Q: The target is an HTH cro/C1-type domain-containing protein from Flavobacteriales: MFTQEEIKGFKDELPLKGIQMIKSRTGISRPTIYKFLEGEEIRLHLAEKIWKEGWLIIQEMKEKRAELKRHAEEVLNKEY

The starting antibody Fv, numbered sequentially along each chain, is: VH: QVQLVQSGAEVKKPGSSVKVSCRASGGTSDYYTDSWVRQAPGQGLEWMGGIIYVDDYIHYAQKFQGRVTITADASTSTAYMELSSLRSEDTAVYYCARRDYRGSPHRVSINIYLEYWGQGTLVTVSS VL: AIRMTQSPSSVSASVGDRVTITCRASQSIFNSLAWYQQKPGKAPKLLIYSASSLQSGVPSRFSGSGSGTDFTLTISSLQPEDFATYYCQQYLLLPITFGPGTKVDIK

Folding the sequences together gives this model.
Amino acid sequence: MFTQEEIKGFKDELPLKGIQMIKSRTGISRPTIYKFLEGEEIRLHLAEKIWKEGWLIIQEMKEKRAELKRHAEEVLNKEY
Amino acid sequence: QVQLVQSGAEVKKPGSSVKVSCRASGGTSDYYTDSWVRQAPGQGLEWMGGIIYVDDYIHYAQKFQGRVTITADASTSTAYMELSSLRSEDTAVYYCARRDYRGSPHRVSINIYLEYWGQGTLVTVSS
Amino acid sequence: AIRMTQSPSSVSASVGDRVTITCRASQSIFNSLAWYQQKPGKAPKLLIYSASSLQSGVPSRFSGSGSGTDFTLTISSLQPEDFATYYCQQYLLLPITFGPGTKVDIK
């Protein structure tokens, strides 16, 4: 279903707590998420849930980082 | 400047158990994995398992499944590895080793390379 | 589990020599490879992670290259303190696995 290259790219983008976040949002067990990340065969519906939720987490973290950067720039742009 | 200090050498009889401790100091992050790696005399390195604190999860290498128990005591910053039903081929140096995830690439918790190592604990199994 | 091999099993070299050690994985591990140095009676020491990234405090004469299945560790000018055994290790899949080691001895 997913190539080893795609799974590697997915793992590289996940935050440190990415596995715990996926588990919390999907209810899928840690062993099953580990199997997916290792490229082992799991049921298709589970693989799709892990993939979808993982990319949502990645996008949310990028958006949060961008928001924090914008706020810091607003503070720094205030001249004394 | 994480330092890992292990318990002293042990001599054990076949069929008994050994529990090796590993006390950590100098680190402040809760984002790490502690692994146990052994090395038989004149042989290479063999990963036994690890405790992935951020995931509240322990992974055992299949070879040791059922004989090894890895635990930790957060109040003393100490990890433990207990190996049961000892045989002569379990004679080895046992290392604890830590991956600290602060600011490193490949940060998802299953990416385990070992940054800090204990001094090793020689376990000799003889009759 | 991913099998790791190393070549050569040992090498005799002189101070100042360029030493190259190879490591091969049984399947693609992309860049999920680390290198360790171990001296007799001591714990291993991490040299390189991500195939080519030098660990802090490691001399620049050590370098790593490769991706996929084939990797090399190079010591550009061997020093007396570099006589040791070197191990590669993959961290793409659990269980993590080590190569059998390459011993670098004085010629």
């Amino acid at each position: 279903m997913f190539t080893q290259e795609e799974i590697k790219g997915f793992k590289d983008e996940l935050p440190l707590k990415g596995i715990q976040m996926i588990k919390s949002r999907t209810g899928i067990s840690r062993p099953t998420i580990y199997k997916f990340l290792e490229g082992e065969e799991i049921r298709l519906h589970l693989a799709e849930k892990i993939w979808k939720e993982g990319w949502l987490i990645i996008q949310e973290m990028k958006e949060k980082r961008a928001e924090l950067k914008r706020h810091a720039e607003e503070v720094l742009n205030k001249e004394y | 400047q994480v330092q890992l200090v292990q318990s002293g050498a042990e001599v054990k009889k076949p069929g008994s158990s050994v529990k090796v401790s590993c006390r950590a100091s100098g680190g402040t992050s809760d984002y790490y994995t502690d692994s146990w790696v052994r090395q038989a005399p004149g042989q290479g390195l063999e990963w036994m398992g690890g405790i992935i604190y951020v995931d509240d999860y322990i992974h055992y290498a299949q070879k040791f499944q059922g004989r090894v128990t890895i635990t930790a005591d957060a109040s003393t910053s100490t990890a433990y590895m207990e190996l049961s039903s000892l045989r002569s081929e379990d004679t080895a140096v046992y290392y604890c080793a830590r991956r600290d995830y602060r600011g490193s690439p490949h940060r998802v918790s299953i990416n385990i390379y070992l940054e800090y190592w204990g001094q090793g604990t020689l376990v000799t199994v003889s009759s | 589990a991913i099998r790791m091999t190393q070549s050569p099993s040992s090498v005799s070299a002189s101070v100042g020599d360029r030493v190259t050690i190879t490591c091969r994985a049984s399947q693609s591990i992309f860049n999920s490879l680390a290198w360790y140095q171990q001296k007799p009676g001591k714990a291993p020491k991490l040299l390189i992670y991500s195939a080519s990234s030098l660990q802090s405090g490691v001399p620049s004469r050590f370098s790593g290259s490769g991706s996929g299945t084939d990797f090399t560790l190079t010591i550009s000018s061997l020093q007396p303190e570099d006589f040791a055994t070197y191990y590669c290790q993959q961290y793409l899949l659990l269980p993590i696995t080590f190569g059998p080691g390459t011993k670098v001895d004085i010629k």

A: All structures and outcomes here are computed predictions, not measurements.

Q: Does the variant with heavy-chain I to T at position 52 and light-chain F to E at position 30 show enhanced predicted affinity over the start?

A: No, diminished. Both mutations make hydrophobic loop residues polar, but neither design docks reliably, so contacts cannot explain the loss. The start remains the template.

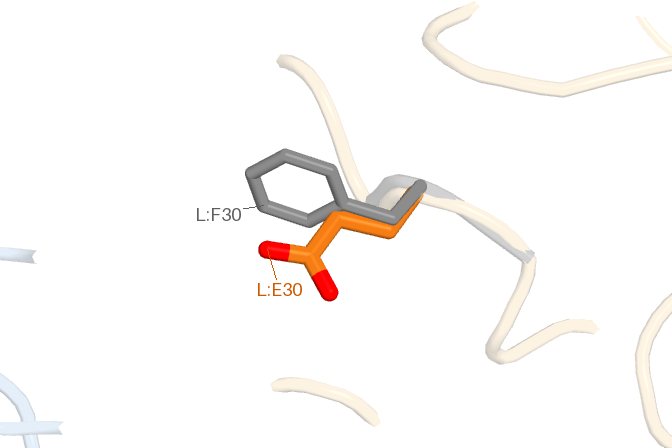
Light-chain F to E at position 30, with no target residue nearby; close-ups show old side chains gray, new ones orange and target residues blue. Throughout, dashed lines are the polar contacts of just the one model drawn; a bond that most other predictions lack is treated as absent in the text.

Q: Is heavy-chain V to S at position 108 predicted to make the binder stickier?

A: Yes, likely stickier. A credible pose emerges, with this CDR-H3 serine against target D12. A small hydroxyl plausibly suits that acidic neighbour better than valine does. This becomes the template.

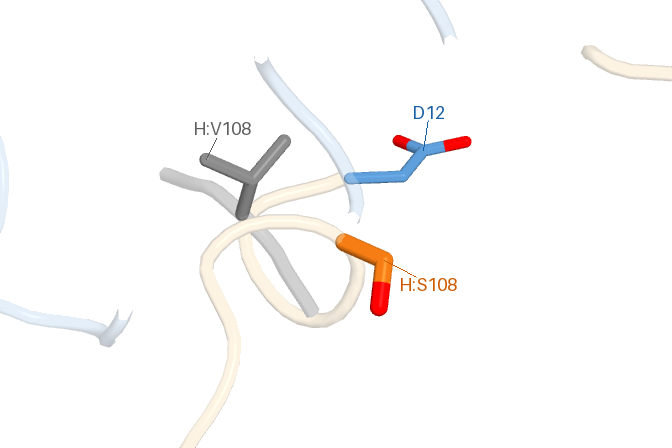
Heavy-chain V to S at position 108, beside target D12.

Q: With heavy-chain S to F at position 104, P to G at 105 and R to I at 107, is predicted binding stronger or weaker?

A: Stronger, and all three carry forward. Heavy-chain 104 still only grazes target L16, and 105 keeps its backbone hydrogen bond there. Heavy-chain I107 gives up arginine's bonds to target L16 and Y34, but stays against L14, P15, L16 and I19 and adds a backbone bond to K11. Isoleucine may suit this hydrophobic patch, though its effect is not isolated.

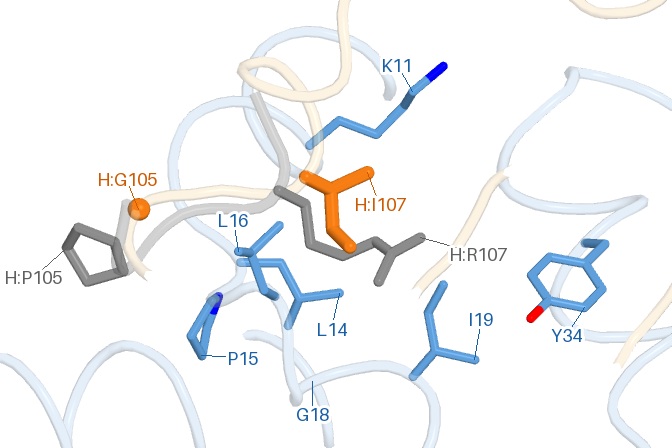
Heavy-chain R to I at position 107 and P to G at 105, with target K11, L14, L16 and I19.

Q: How do light-chain F to E at position 30 and L to H at 94 affect the computed favourability of binding?

A: It drops sharply, so the template stays. Light-chain 30 loses its packing against target E5 and K8, perhaps repelled by E5. Light-chain 94 trades packing against target E38 for an additional hydrogen bond.

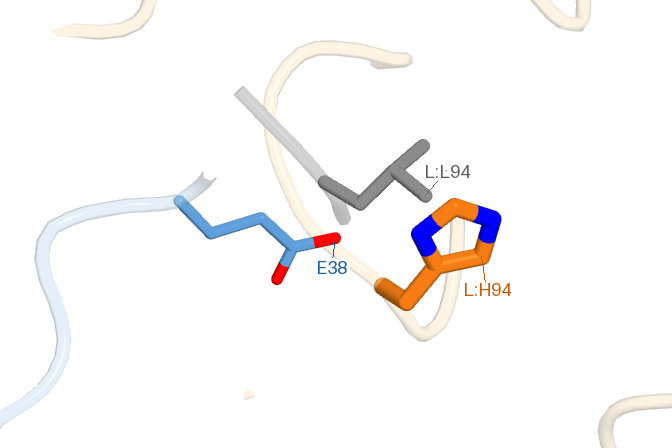
Light-chain L to H at position 94, beside target E38.

Q: Do heavy-chain H to R at position 106 and light-chain L to R at 93 compromise predicted recognition?

A: Yes, severely, and neither is kept. The histidine hydrogen-bonds to the backbone of target D12 and E13, and the leucine rests on target E38. Despite these acidic partners, the double-arginine variant has no dependable pose.

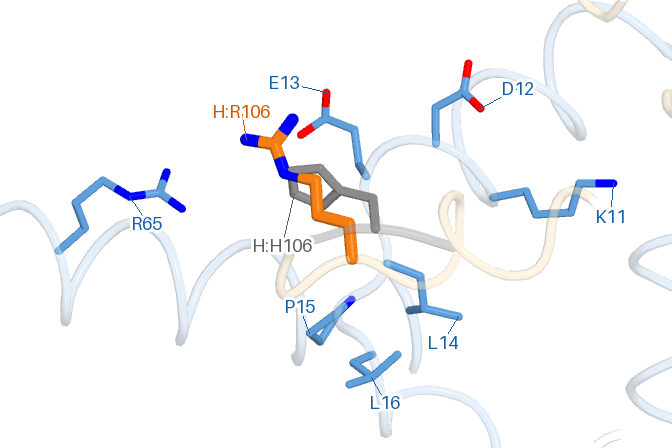
Heavy-chain H to R at position 106, near target D12 and E13.

Q: Is heavy-chain H to R at position 106, with light-chain F to Y at 30 and L to F at 92, a predicted gain in affinity?

A: No, expected affinity falls greatly, and the template stands. The original residues meet target D12 and E13, E5 and K8, and, faintly, K8 and K11, respectively. The variant cannot be placed confidently, leaving the cause unclear.

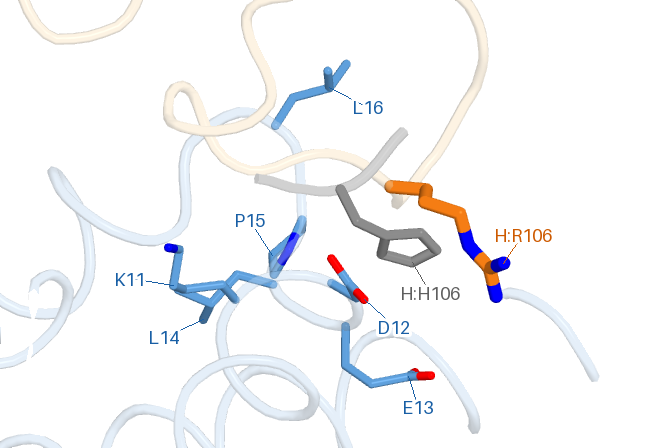
Heavy-chain H to R at position 106, along target K11 through L16.

Q: Do heavy-chain I to Y at position 112 and light-chain F to Y at 30 enhance modelled affinity?

A: Yes, and both join the template. Heavy-chain 112 has no lasting target contact either way, while light-chain Y30 keeps target K8 but loses E5. Heavy-chain I52 and D55 replace Y53 against target Y34. These shifts do not clearly explain the gain.

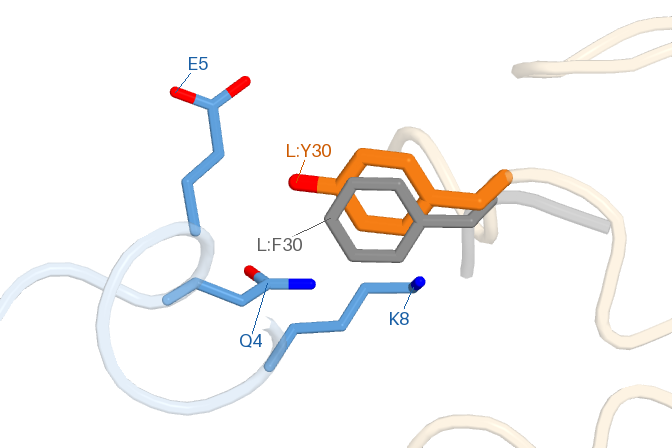
Light-chain F to Y at position 30, with target Q4, E5 and K8.

Q: Are heavy-chain G to D at position 105 and light-chain L to R at 93 expected to make the binder stickier?

A: No, likely far less sticky, so both are dropped. The aspartate keeps the backbone bond to target L16 and adds a salt bridge to R65. The arginine bonds to the backbone of target E38, which leucine only brushes. Light-chain Q27 loses its bond to target Q4, but that hardly explains so large a loss.

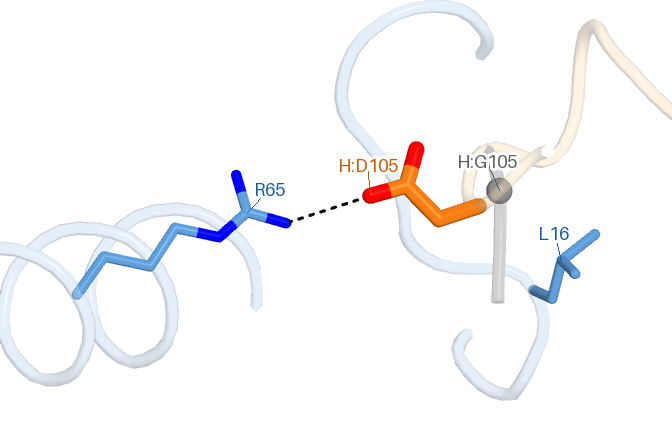
Heavy-chain G to D at position 105, with target L16 and R65.

Q: Is predicted binding stronger or weaker with heavy-chain H to R at position 106 and I to V at 107?

A: Stronger, making this the template. Like histidine, the arginine lies against target D12, E13 and L14, and it adds a bond to the E13 backbone. The valine keeps both backbone bonds, exchanging packing on target P15 and L16 for L37. Since earlier R106 variants fare badly, arginine's value may depend on the accompanying residues.

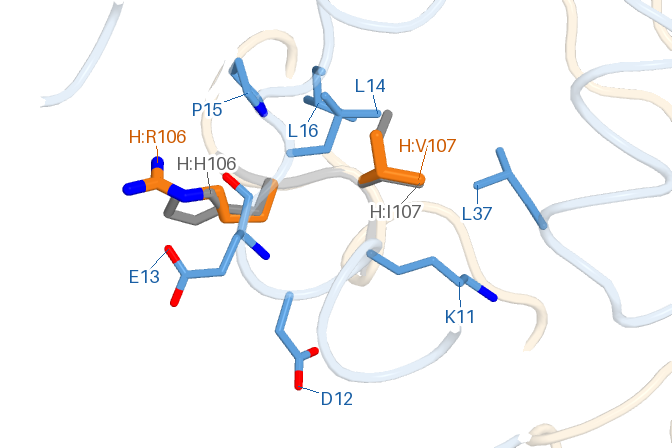
Heavy-chain H to R at position 106 and I to V at 107, with target K11 through L16 and L37.

Q: What does light-chain L to R at position 93 alone do to the computed favourability of binding?

A: It goes down, so leucine stays. Leucine skims target Q4 and E38, whereas arginine bonds to the backbone of E38 and G39 and reaches E40. However, light-chain Y30 loses target K8, suggesting that arginine's contacts come at its neighbours' expense.

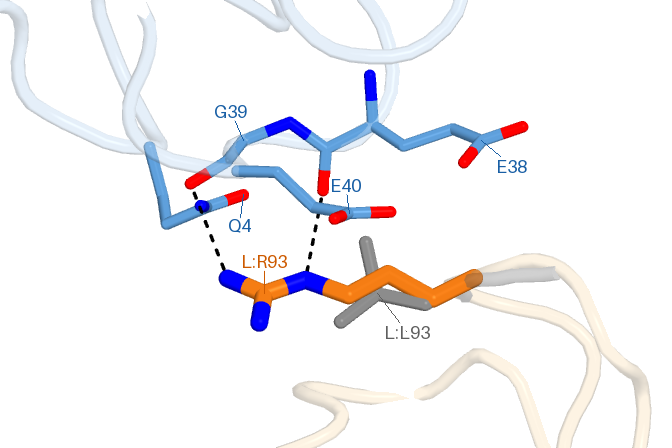
Light-chain L to R at position 93, with target Q4, E38, G39 and E40.

Q: Do heavy-chain H to Y at position 59, Y to K at 101 and R to Y at 106 compromise modelled recognition?

A: Yes, badly, and the template is unchanged. Heavy-chain H59 grazes target E38 and E40, Y101 covers target L16, and R106 meets target D12 through L14. The variant has no trustworthy pose. Adding charge beside leucine and removing it beside acids could both hurt.

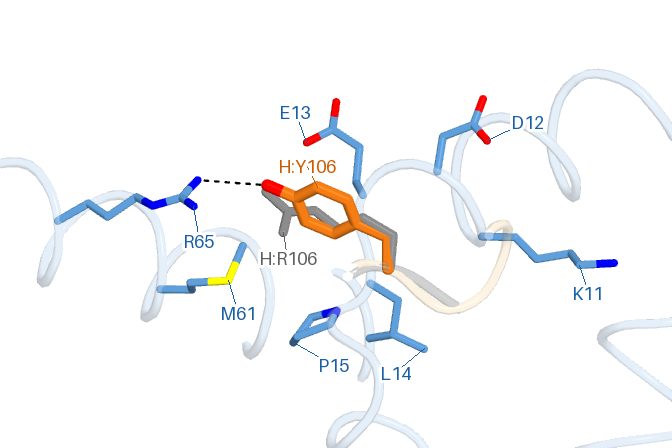
Heavy-chain R to Y at position 106, near target D12, E13 and M61.

Q: Are heavy-chain D to E at position 55 and S to G at 109 a predicted gain in affinity?

A: No, a large predicted loss, so neither stays. Heavy-chain D55, in CDR-H2, forms a salt bridge with target R30 and a hydrogen bond with Y34. Heavy-chain S109 has no persistent target contact. The variant's placement is uncertain; glutamate may be too long, or glycine may loosen CDR-H3.

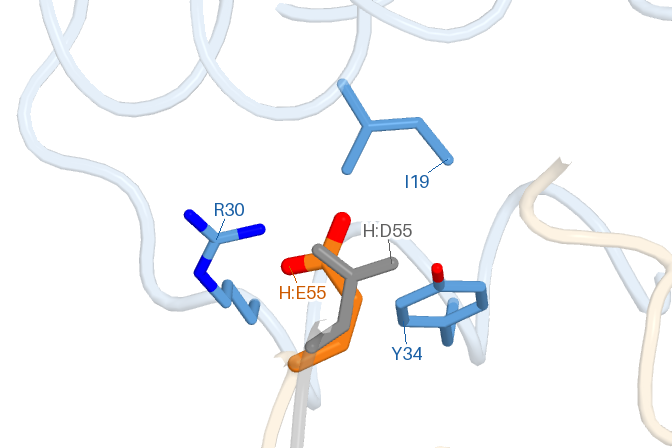
Heavy-chain D to E at position 55, with target I19, R30 and Y34.

Q: Does the variant with heavy-chain I to F at position 52 and S to R at 108 show enhanced predicted affinity?

A: No, greatly diminished, and it is set aside. The isoleucine rests on target Y34, and the serine hydrogen-bonds to target K11 and D12. Reliable docking disappears, possibly because one or both larger side chains cannot fit.

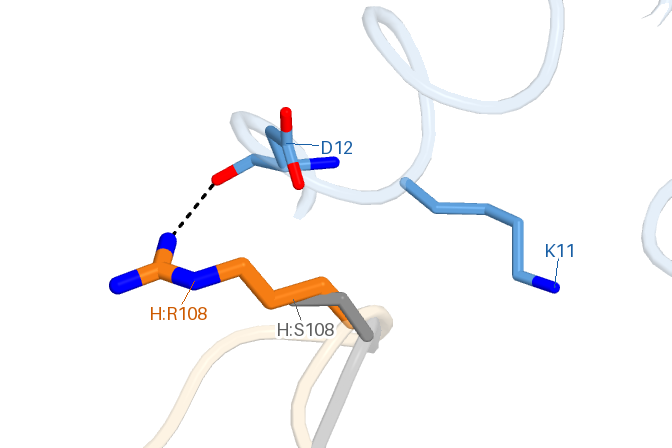
Heavy-chain S to R at position 108, beside target K11 and D12.

Q: Are heavy-chain R to T at position 106 and light-chain Y to D at 30 predicted to make the binder stickier?

A: No, likely less sticky, so the template holds. Threonine still meets target D12, E13 and L14, but without a positive charge. Aspartate keeps target K8 but loses tyrosine's hydrogen bond to E5. Both may match these acidic surroundings less well.

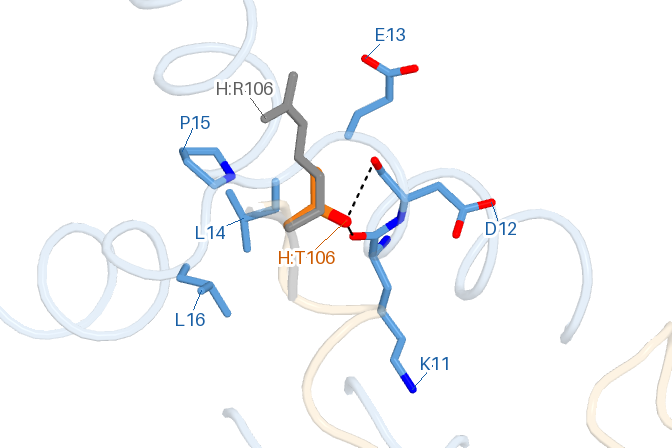
Heavy-chain R to T at position 106, along target K11 through L16.

Q: With heavy-chain F to S at position 104 and R to H at 106, is modelled binding stronger or weaker?

A: Weaker, and neither reversion is kept. Serine loses phenylalanine's glancing contact with target L16. Histidine retains the packing but lacks arginine's bond to the target E13 backbone. Either loss could matter.

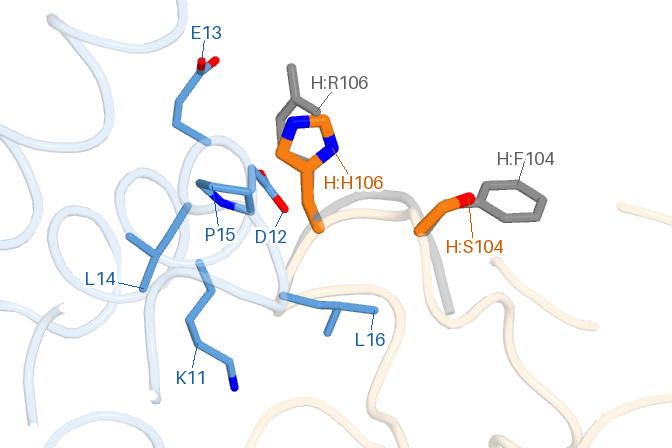
Heavy-chain F to S at position 104 and R to H at 106, with target K11 through L16.

Q: How does light-chain L to F at position 92 affect the computed favourability of binding?

A: It goes up, and the mutation is kept. Leucine makes no steady contact, whereas this CDR-L3 ring reaches target K8, plausibly lying along lysine's hydrocarbon stem. Heavy-chain Y57 and H59 also gain hydrogen bonds to target E38.

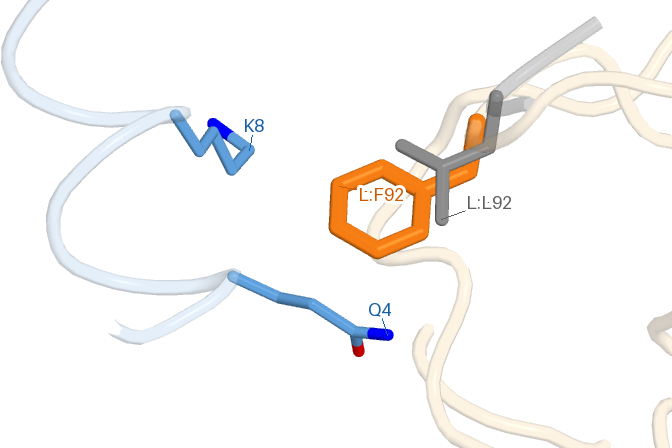
Light-chain L to F at position 92, with target Q4 and K8.

Q: Do heavy-chain G to W at position 105 and I to Y at 110 compromise predicted recognition?

A: Yes, severely, so both are discarded. Tryptophan keeps the backbone bond to target L16, and tyrosine extends isoleucine's packing from L16 to I19. But heavy-chain V107 loses its backbone bond to target K11, and heavy-chain Y57 loses target E38. The added bulk may shift the binder.

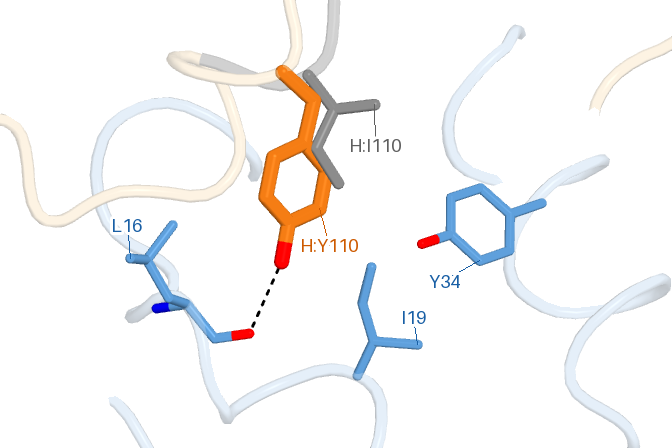
Heavy-chain I to Y at position 110, with target L16, I19 and Y34.

Q: Which design is best overall?

A: The last template, predicted to bind far better than the start. It carries heavy-chain F104, G105, R106, V107, S108 and Y112, with light-chain Y30 and F92: VH: QVQLVQSGAEVKKPGSSVKVSCRASGGTSDYYTDSWVRQAPGQGLEWMGGIIYVDDYIHYAQKFQGRVTITADASTSTAYMELSSLRSEDTAVYYCARRDYRGFGRVSSINYYLEYWGQGTLVTVSS VL: AIRMTQSPSSVSASVGDRVTITCRASQSIYNSLAWYQQKPGKAPKLLIYSASSLQSGVPSRFSGSGSGTDFTLTISSLQPEDFATYYCQQYFLLPITFGPGTKVDIK

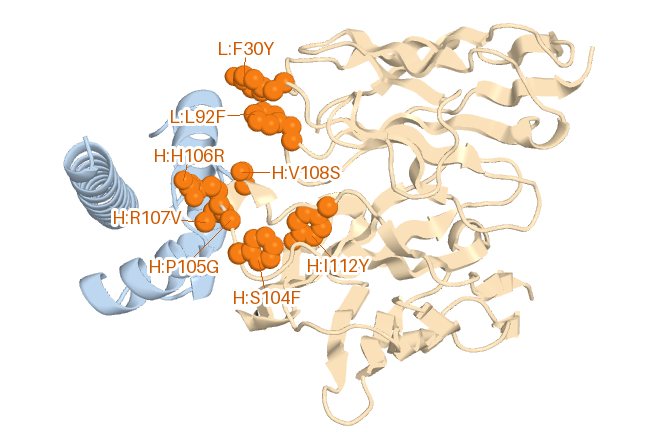
The final complex, with the target pale blue, the binder pale orange and mutated side chains as orange spheres.

Q: What does this target want from a binder?

A: The predictions favour a CDR-H3 whose backbone bonds to target K11, L14 and L16. On the heavy chain, that goes with glycine at 105, arginine at 106 beside target D12 and E13, a compact hydrophobe at 107 and a small polar residue at 108. Heavy-chain Y101 and I110 cover target L16, while heavy-chain I52, D55, Y57 and H59 supply packing and polar partners for target R30, Y34 and E38.

On the light chain, they favour aromatics at 30 and 92 against target K8, and leucines at 93 and 94. They disfavour acids at light-chain 30, arginine at light-chain 93, and extra bulk at heavy-chain 105, 108 and 110. Only heavy-chain S108 and light-chain F92 and R93 are tested alone, so the other preferences are less certain.